# Fitting a minibinder to the strands of caveolin

The surface of caveolin that this binder covers is a set of strands and adjoining loops, where hydrophobic and aromatic side chains lie among many acidic ones. The binder, an 84-residue helical protein, meets it mainly through its second and third helices.

Target sequence: MILRELNHTYYRPVDIVVVREYQDIMYEPKGVHSFSCLAKAKNYFGKREVLEVVDYEATRTTRIYLQG

Starting binder: MRERYERLIEELKRLIEEFQEAFYSASPEDPELRRVIKFRILVSSDLLAMAEGALAAGDASDLDEFERIYRRRRGVLEEVRRRL

Here is the predicted structure of the unmutated complex.
Amino acid sequence: MILRELNHTYYRPVDIVVVREYQDIMYEPKGVHSFSCLAKAKNYFGKREVLEVVDYEATRTTRIYLQG
Amino acid sequence: MRERYERLIEELKRLIEEFQEAFYSASPEDPELRRVIKFRILVSSDLLAMAEGALAAGDASDLDEFERIYRRRRGVLEEVRRRL
Repeated sequence: MILRELNHTYYRPVDIVVVREYQDIMYEPKGVHSFSCLAKAKNYFGKREVLEVVDYEATRTTRIYLQG
Repeated sequence: MRERYERLIEELKRLIEEFQEAFYSASPEDPELRRVIKFRILVSSDLLAMAEGALAAGDASDLDEFERIYRRRRGVLEEVRRRL
């Protein structure tokens, strides 16, 4: 599924981690991209495949791992 | 709170080491499994960094959630081991 298709809470800040694969490792070359909401993240990364979504309820944030 | 964080961090380091061992035990003829293991190493390392940062900041807000995520990933390791 791509990020544009993700039906998730719109109201929380999101942290986007773009993951790349090189040889025997996966890594995040550009670190974490923070957005105030999912809709804004979709504007930048909408076509990226979603690998995993993690909700942190106490801090009301969502962390999303995308295929680079 | 500090004791829980320190135990979680120690357990996460061990989990990462076990995923690394599983990666090198996985058959080169099963590239999908090897890719899954690589991803699990990355997300577990990310959780470790988050837990270390939260401990350093004295912030226990997400500790219950960190422990829940750790337990899920320990379960994923067991599933991976069955495929080896």

Every structure and outcome here is computed, and none is measured. Each step makes one replacement in the reference, meaning the best design so far, and compares the two.

## 1. Glu65Asp

Q: Binder Glu65, on helix 3, rests against target Tyr56. Is the Glu65Asp variant predicted to bind less or more avidly than the starting binder?

A: Far more avidly, and it becomes the reference. Asp65 keeps the contact and hydrogen-bonds to the target backbone at Glu57 and Ala58. Binder Arg68 also bonds to the backbone of target Asp55, although binder Asp46 now lies near the like-charged target Glu28. The shorter side chain probably places its carboxylate where the loop can donate hydrogen bonds.

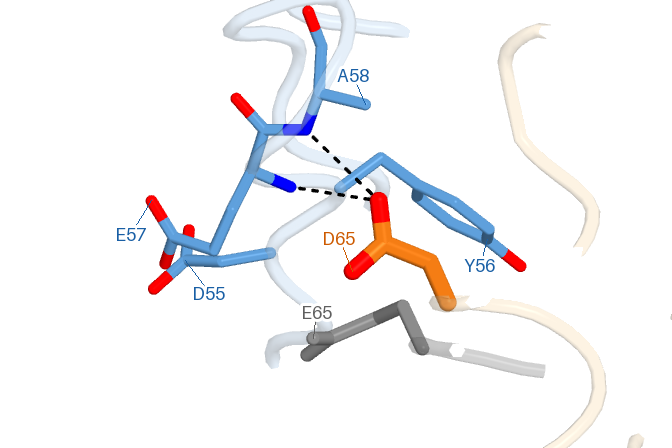
Glu65Asp, with the old side chain gray, the new one orange, and target Asp55, Tyr56, Glu57 and Ala58 blue. In every panel, a dashed line is a polar contact in that particular model; the text goes by what most predictions agree on, which may be fewer bonds.

## 2. Lys38Phe

Q: Binder Lys38, on helix 2, forms a salt bridge with target Glu21, bonds to the Gln23 backbone and touches Asp24, Ile25 and Met26. Would predicted binding suffer with Lys38Phe?

A: Yes, it would. Phe38 touches only target Ile25 and Met26. An uncharged ring likely suits this acidic patch poorly.

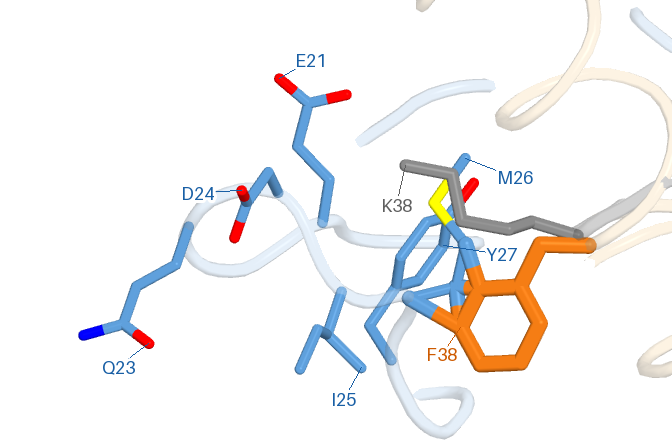
Lys38Phe beside target Glu21, Gln23, Asp24, Ile25 and Met26.

## 3. Asp65Gly

Q: Binder Asp65 touches target Tyr56 and bonds to the adjoining loop. Is the predicted effect of Asp65Gly on affinity positive, negative or null?

A: Strongly negative. The variant has no reliable modelled placement. Glycine removes the carboxylate and may also loosen helix 3.

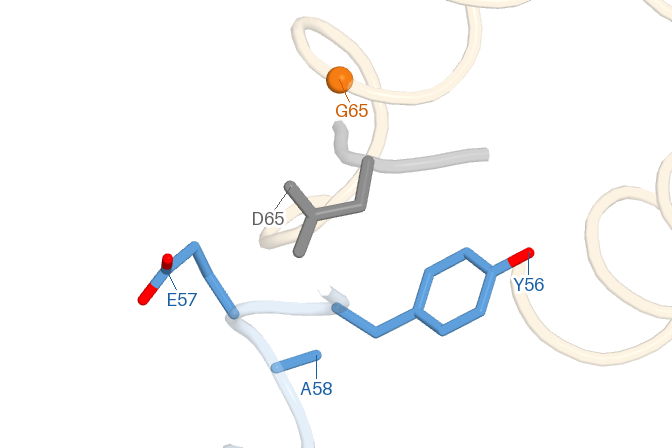
Asp65Gly with target Tyr56, Glu57 and Ala58.

## 4. Phe39Leu

Q: Binder Phe39, on helix 2, sits among target Met26, Leu51, Glu52 and Tyr65. Which predicted label fits Phe39Leu: beneficial, detrimental or neutral?

A: Roughly neutral, so the reference keeps Phe39. Leucine retains target Met26 and Leu51, while binder Arg35 gains a salt bridge to target Glu49 and a hydrogen bond to Gln67. The smaller hydrophobic contact may suffice, or these gains may offset the losses.

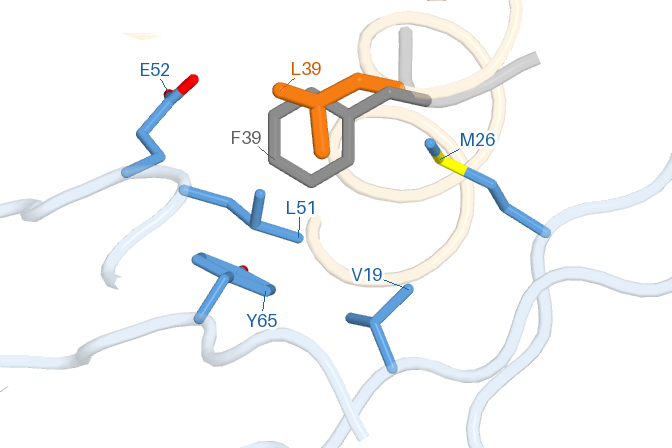
Phe39Leu among target Val19, Met26, Leu51, Glu52 and Tyr65.

## 5. Asp65Tyr

Q: Binder Asp65 bonds to the target backbone at Glu57 and Ala58. Where does Asp65Tyr stand against the reference in predicted binding?

A: Far behind. No trustworthy arrangement of the complex emerges. A bulky phenol presumably cannot reproduce aspartate's close fit to the loop.

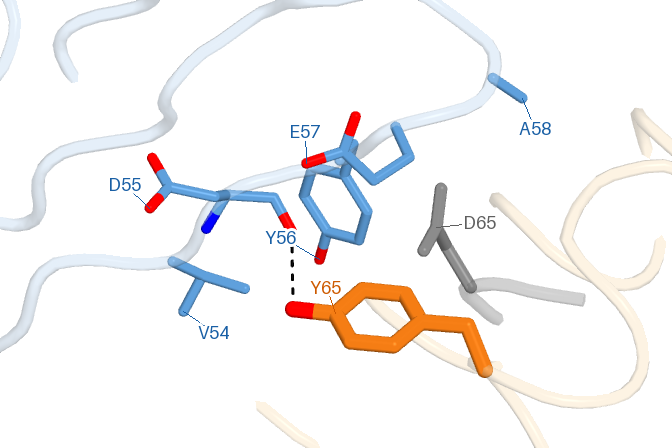
Asp65Tyr alongside target Val54 through Ala58.

## 6. Met50Tyr

Q: Binder Met50, on helix 2, lies against target Tyr56 and Arg63. Is the Met50Tyr variant expected to bind less or more avidly?

A: Less avidly. Tyrosine keeps the same neighbours, but binder Leu42 loses touch with target Tyr65. The rigid ring may nudge the helix where flexible methionine adapts.

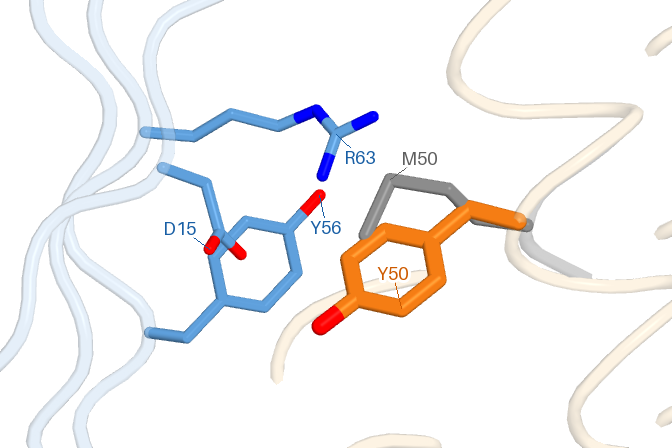
Met50Tyr with target Asp15, Tyr56 and Arg63.

## 7. Arg35Met

Q: Binder Arg35, on helix 2, forms a salt bridge with target Glu21 and touches Met26. Would Arg35Met harm predicted binding?

A: Yes. Met35 only leans on target Glu21, and the missing charge pair is the likely cost.

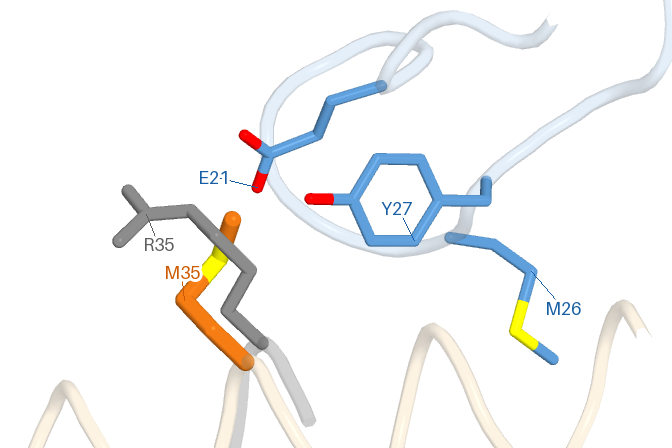
Arg35Met near target Glu21, Met26 and Tyr27.

## 8. Asp65Ala

Q: Binder Asp65 meets target Tyr56, Glu57 and Ala58. Is the computed effect of Asp65Ala on affinity positive, negative or null?

A: Strongly negative, and the binder's placement is uncertain. Alanine favors helices, so the loss shared with glycine and tyrosine points to the missing loop hydrogen bonds more than to helix stability.

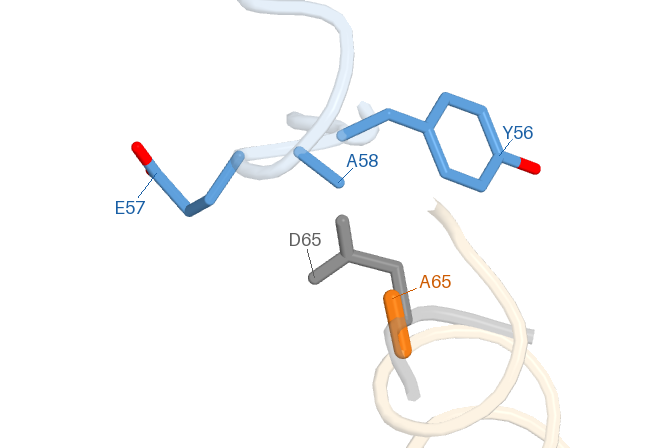
Asp65Ala beside target Tyr56, Glu57 and Ala58.

## 9. Val43Tyr

Q: Binder Val43, on helix 2, touches target Tyr65. Is Val43Tyr predicted to be beneficial, detrimental or neutral?

A: Highly detrimental. Tyr43 adds contacts with target Leu51 and Glu52, including a hydrogen bond to the Leu51 backbone, and other contacts appear elsewhere. However, binder Lys38 and Phe39 lose target Met26, and Phe39 also loses target Glu52. The larger ring seems to displace packing worth more than it adds.

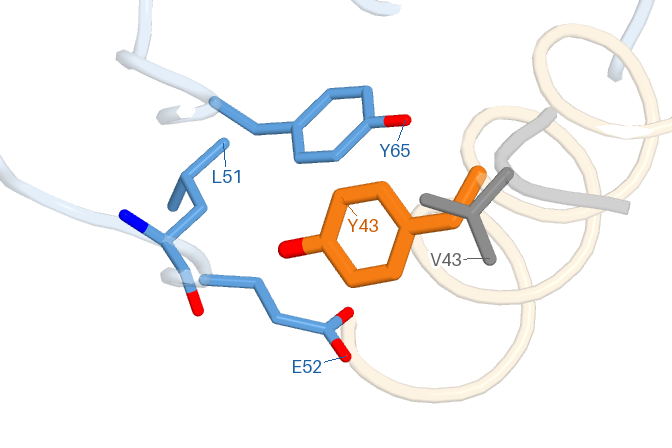
Val43Tyr with target Leu51, Glu52 and Tyr65.

## 10. Lys38Arg

Q: Binder Lys38 pairs with target Glu21 and lies along Gln23 through Met26. Where does Lys38Arg stand against the reference in predicted binding?

A: Ahead, and it becomes the reference, with Asp65 carried along. Arg38 forms salt bridges with target Glu21 and Asp24 and keeps Met26, while giving up Gln23 and Ile25. Binder Arg35 gains a hydrogen bond to target Gln67, and binder Asp46 is no longer close to target Glu28. Arginine's broad charged group probably spans the acidic patch better.

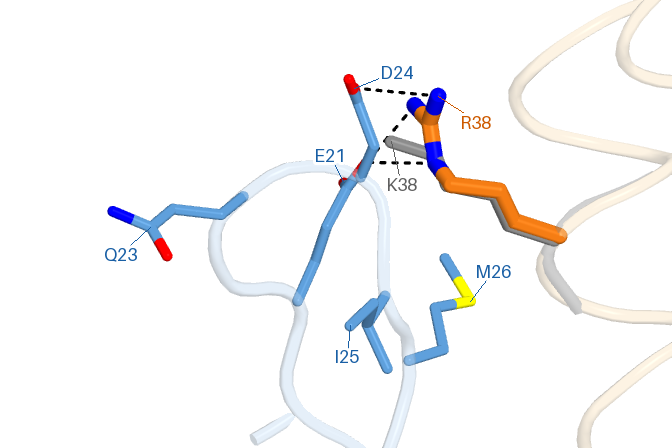
Lys38Arg among target Glu21, Gln23, Asp24, Ile25 and Met26.

## 11. Arg40Leu

Q: Binder Arg40, on helix 2, forms a salt bridge with target Glu52. Would predicted binding suffer with Arg40Leu?

A: Yes, severely. The variant cannot be placed with confidence. Leucine offers no partner for the acid, which suggests that arginine helps anchor the helix.

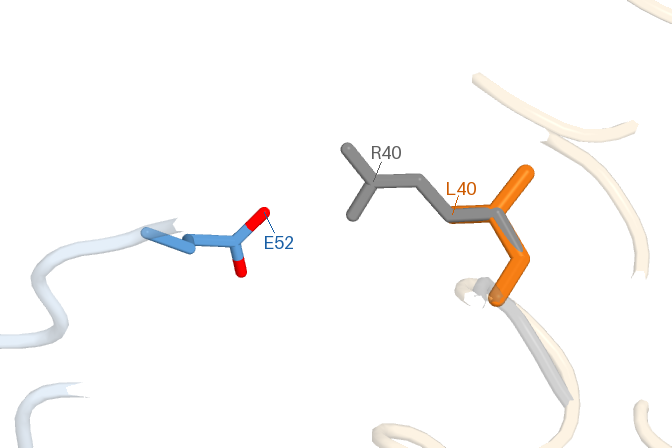
Arg40Leu, laid onto the reference's pose, with target Glu52.

## 12. Asp62Phe

Q: Binder Asp62, on helix 3, touches target Tyr56 and hydrogen-bonds to Thr59. Is the Asp62Phe variant predicted to bind less or more avidly?

A: Less avidly. Phe62 lies against target Tyr56, Ala58 and Thr59 without the hydrogen bond. Among other shifts, binder Arg35 loses its bridge to target Glu21, and binder Asp46 again approaches target Glu28. Trading a small polar group for bulk may reseat the binder.

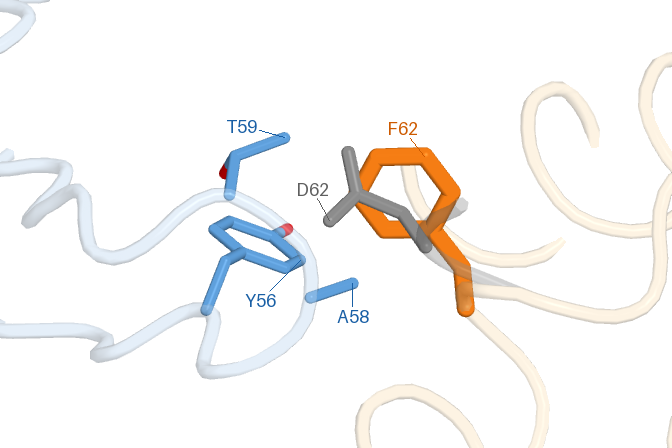
Asp62Phe with target Tyr56, Ala58 and Thr59.

## 13. Arg40Lys

Q: Binder Arg40 pairs with target Glu52. Is the predicted effect of Arg40Lys on affinity positive, negative or null?

A: Negative. Lys40 keeps the salt bridge, so the contacts do not explain the drop. Since leucine fares far worse, charge probably matters, with arginine's reach or shape perhaps adding something.

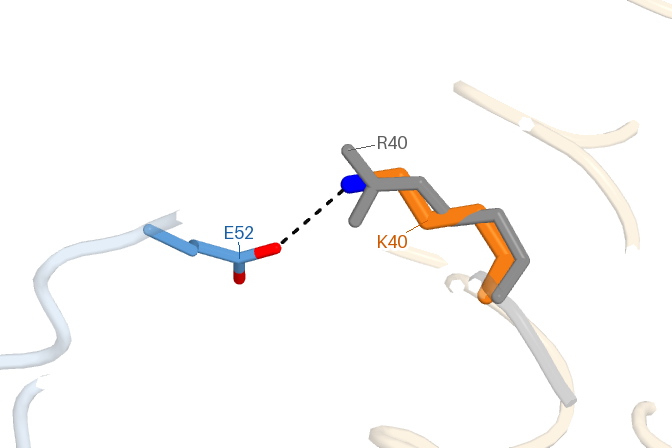
Arg40Lys beside target Glu52.

## 14. Asp46Asn

Q: Binder Asp46, on helix 2, forms a salt bridge with target Arg63 and both touches and hydrogen-bonds to target Tyr65. Which predicted label fits Asp46Asn: beneficial, detrimental or neutral?

A: Highly detrimental. Asn46 hydrogen-bonds to target Glu28 and Tyr65, but the bridge is gone. Binder Arg35 and Arg38 also lose target Met26, and binder Leu42 loses target Tyr65. With size nearly unchanged, the lost charge is the likely cause.

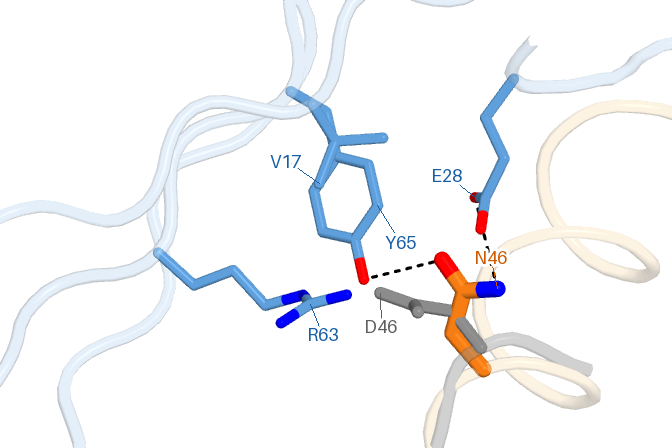
Asp46Asn among target Val17, Glu28, Arg63 and Tyr65.

## 15. Phe39His

Q: Binder Phe39 contacts target Met26, Leu51, Glu52 and Tyr65. Where does Phe39His stand against the reference in predicted binding?

A: Far behind. His39 touches target Leu51 and hydrogen-bonds to Glu52, but leaves Met26 and Tyr65. Binder Arg35 loses its links to target Glu21, Met26 and Gln67, while helix 1 meets target Ile25. A polar ring seems to suit this hydrophobic spot poorly, letting the binder shift.

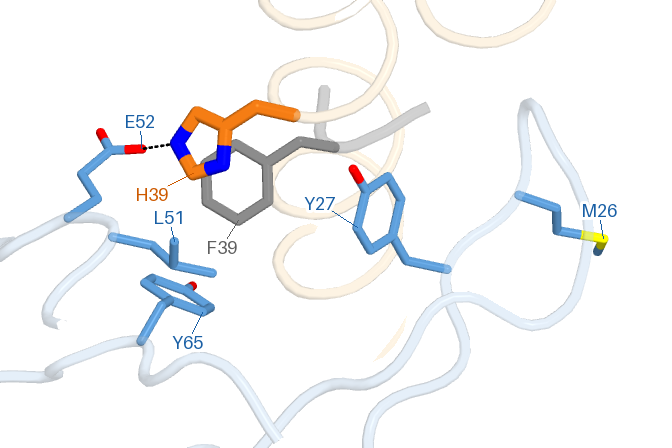
Phe39His with target Met26, Tyr27, Leu51, Glu52 and Tyr65.

## 16. Phe39Trp

Q: Binder Phe39 nestles between target Met26, Leu51, Glu52 and Tyr65. Is the Phe39Trp variant expected to bind less or more avidly?

A: Far less avidly. Trp39 keeps only target Leu51 and Glu52. Binder Arg35 and Arg38 lose target Met26, the Arg35 bridge to target Glu21 breaks, and helix 1 again meets target Ile25. Tryptophan is probably too large. Like histidine, and unlike the tolerated leucine, it gives up target Met26.

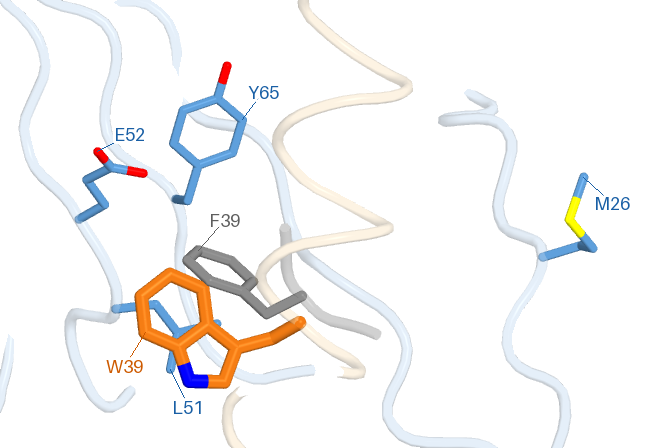
Phe39Trp among target Met26, Tyr27, Leu51, Glu52 and Tyr65.

## What this surface wants from a binder

The best design carries Glu65Asp and Lys38Arg and is predicted to bind far better than the starting binder.

Final binder: MRERYERLIEELKRLIEEFQEAFYSASPEDPELRRVIRFRILVSSDLLAMAEGALAAGDASDLDDFERIYRRRRGVLEEVRRRL

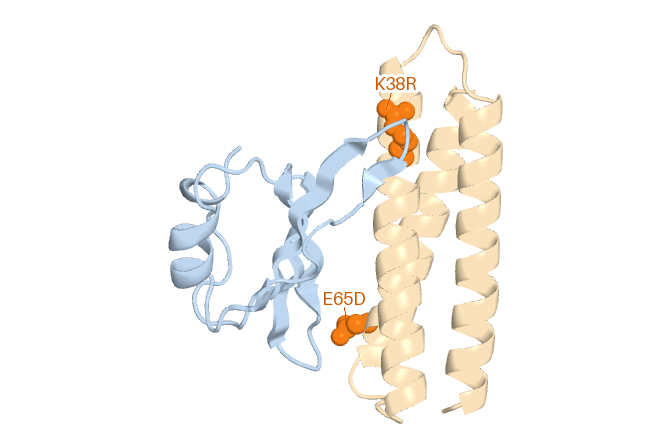
The final complex, with the target pale blue, the binder pale orange and the side chains that differ from the start as orange spheres.

On binder helix 2, the predictions favor matched charges: arginines at 35 and 38 for the patch around target Glu21 and Asp24, arginine at 40 for target Glu52, and aspartate at 46 for target Arg63. Every uncharged replacement tried at these positions lowers predicted binding, and lysine trails arginine at 38 and 40.

Between those charges, they favor hydrophobic side chains of moderate size: phenylalanine or leucine at binder position 39, against target Met26 and Leu51, with valine at binder position 43 and methionine at 50. They argue against histidine or tryptophan at 39 and tyrosine at 43 or 50, even where new contacts form.

On binder helix 3, they favor short hydrogen-bond acceptors facing the target's Glu57 to Thr59 loop: aspartate at 62 and especially at 65. Phenylalanine is best avoided at 62, as are glycine, alanine, tyrosine and even the slightly longer glutamate at 65.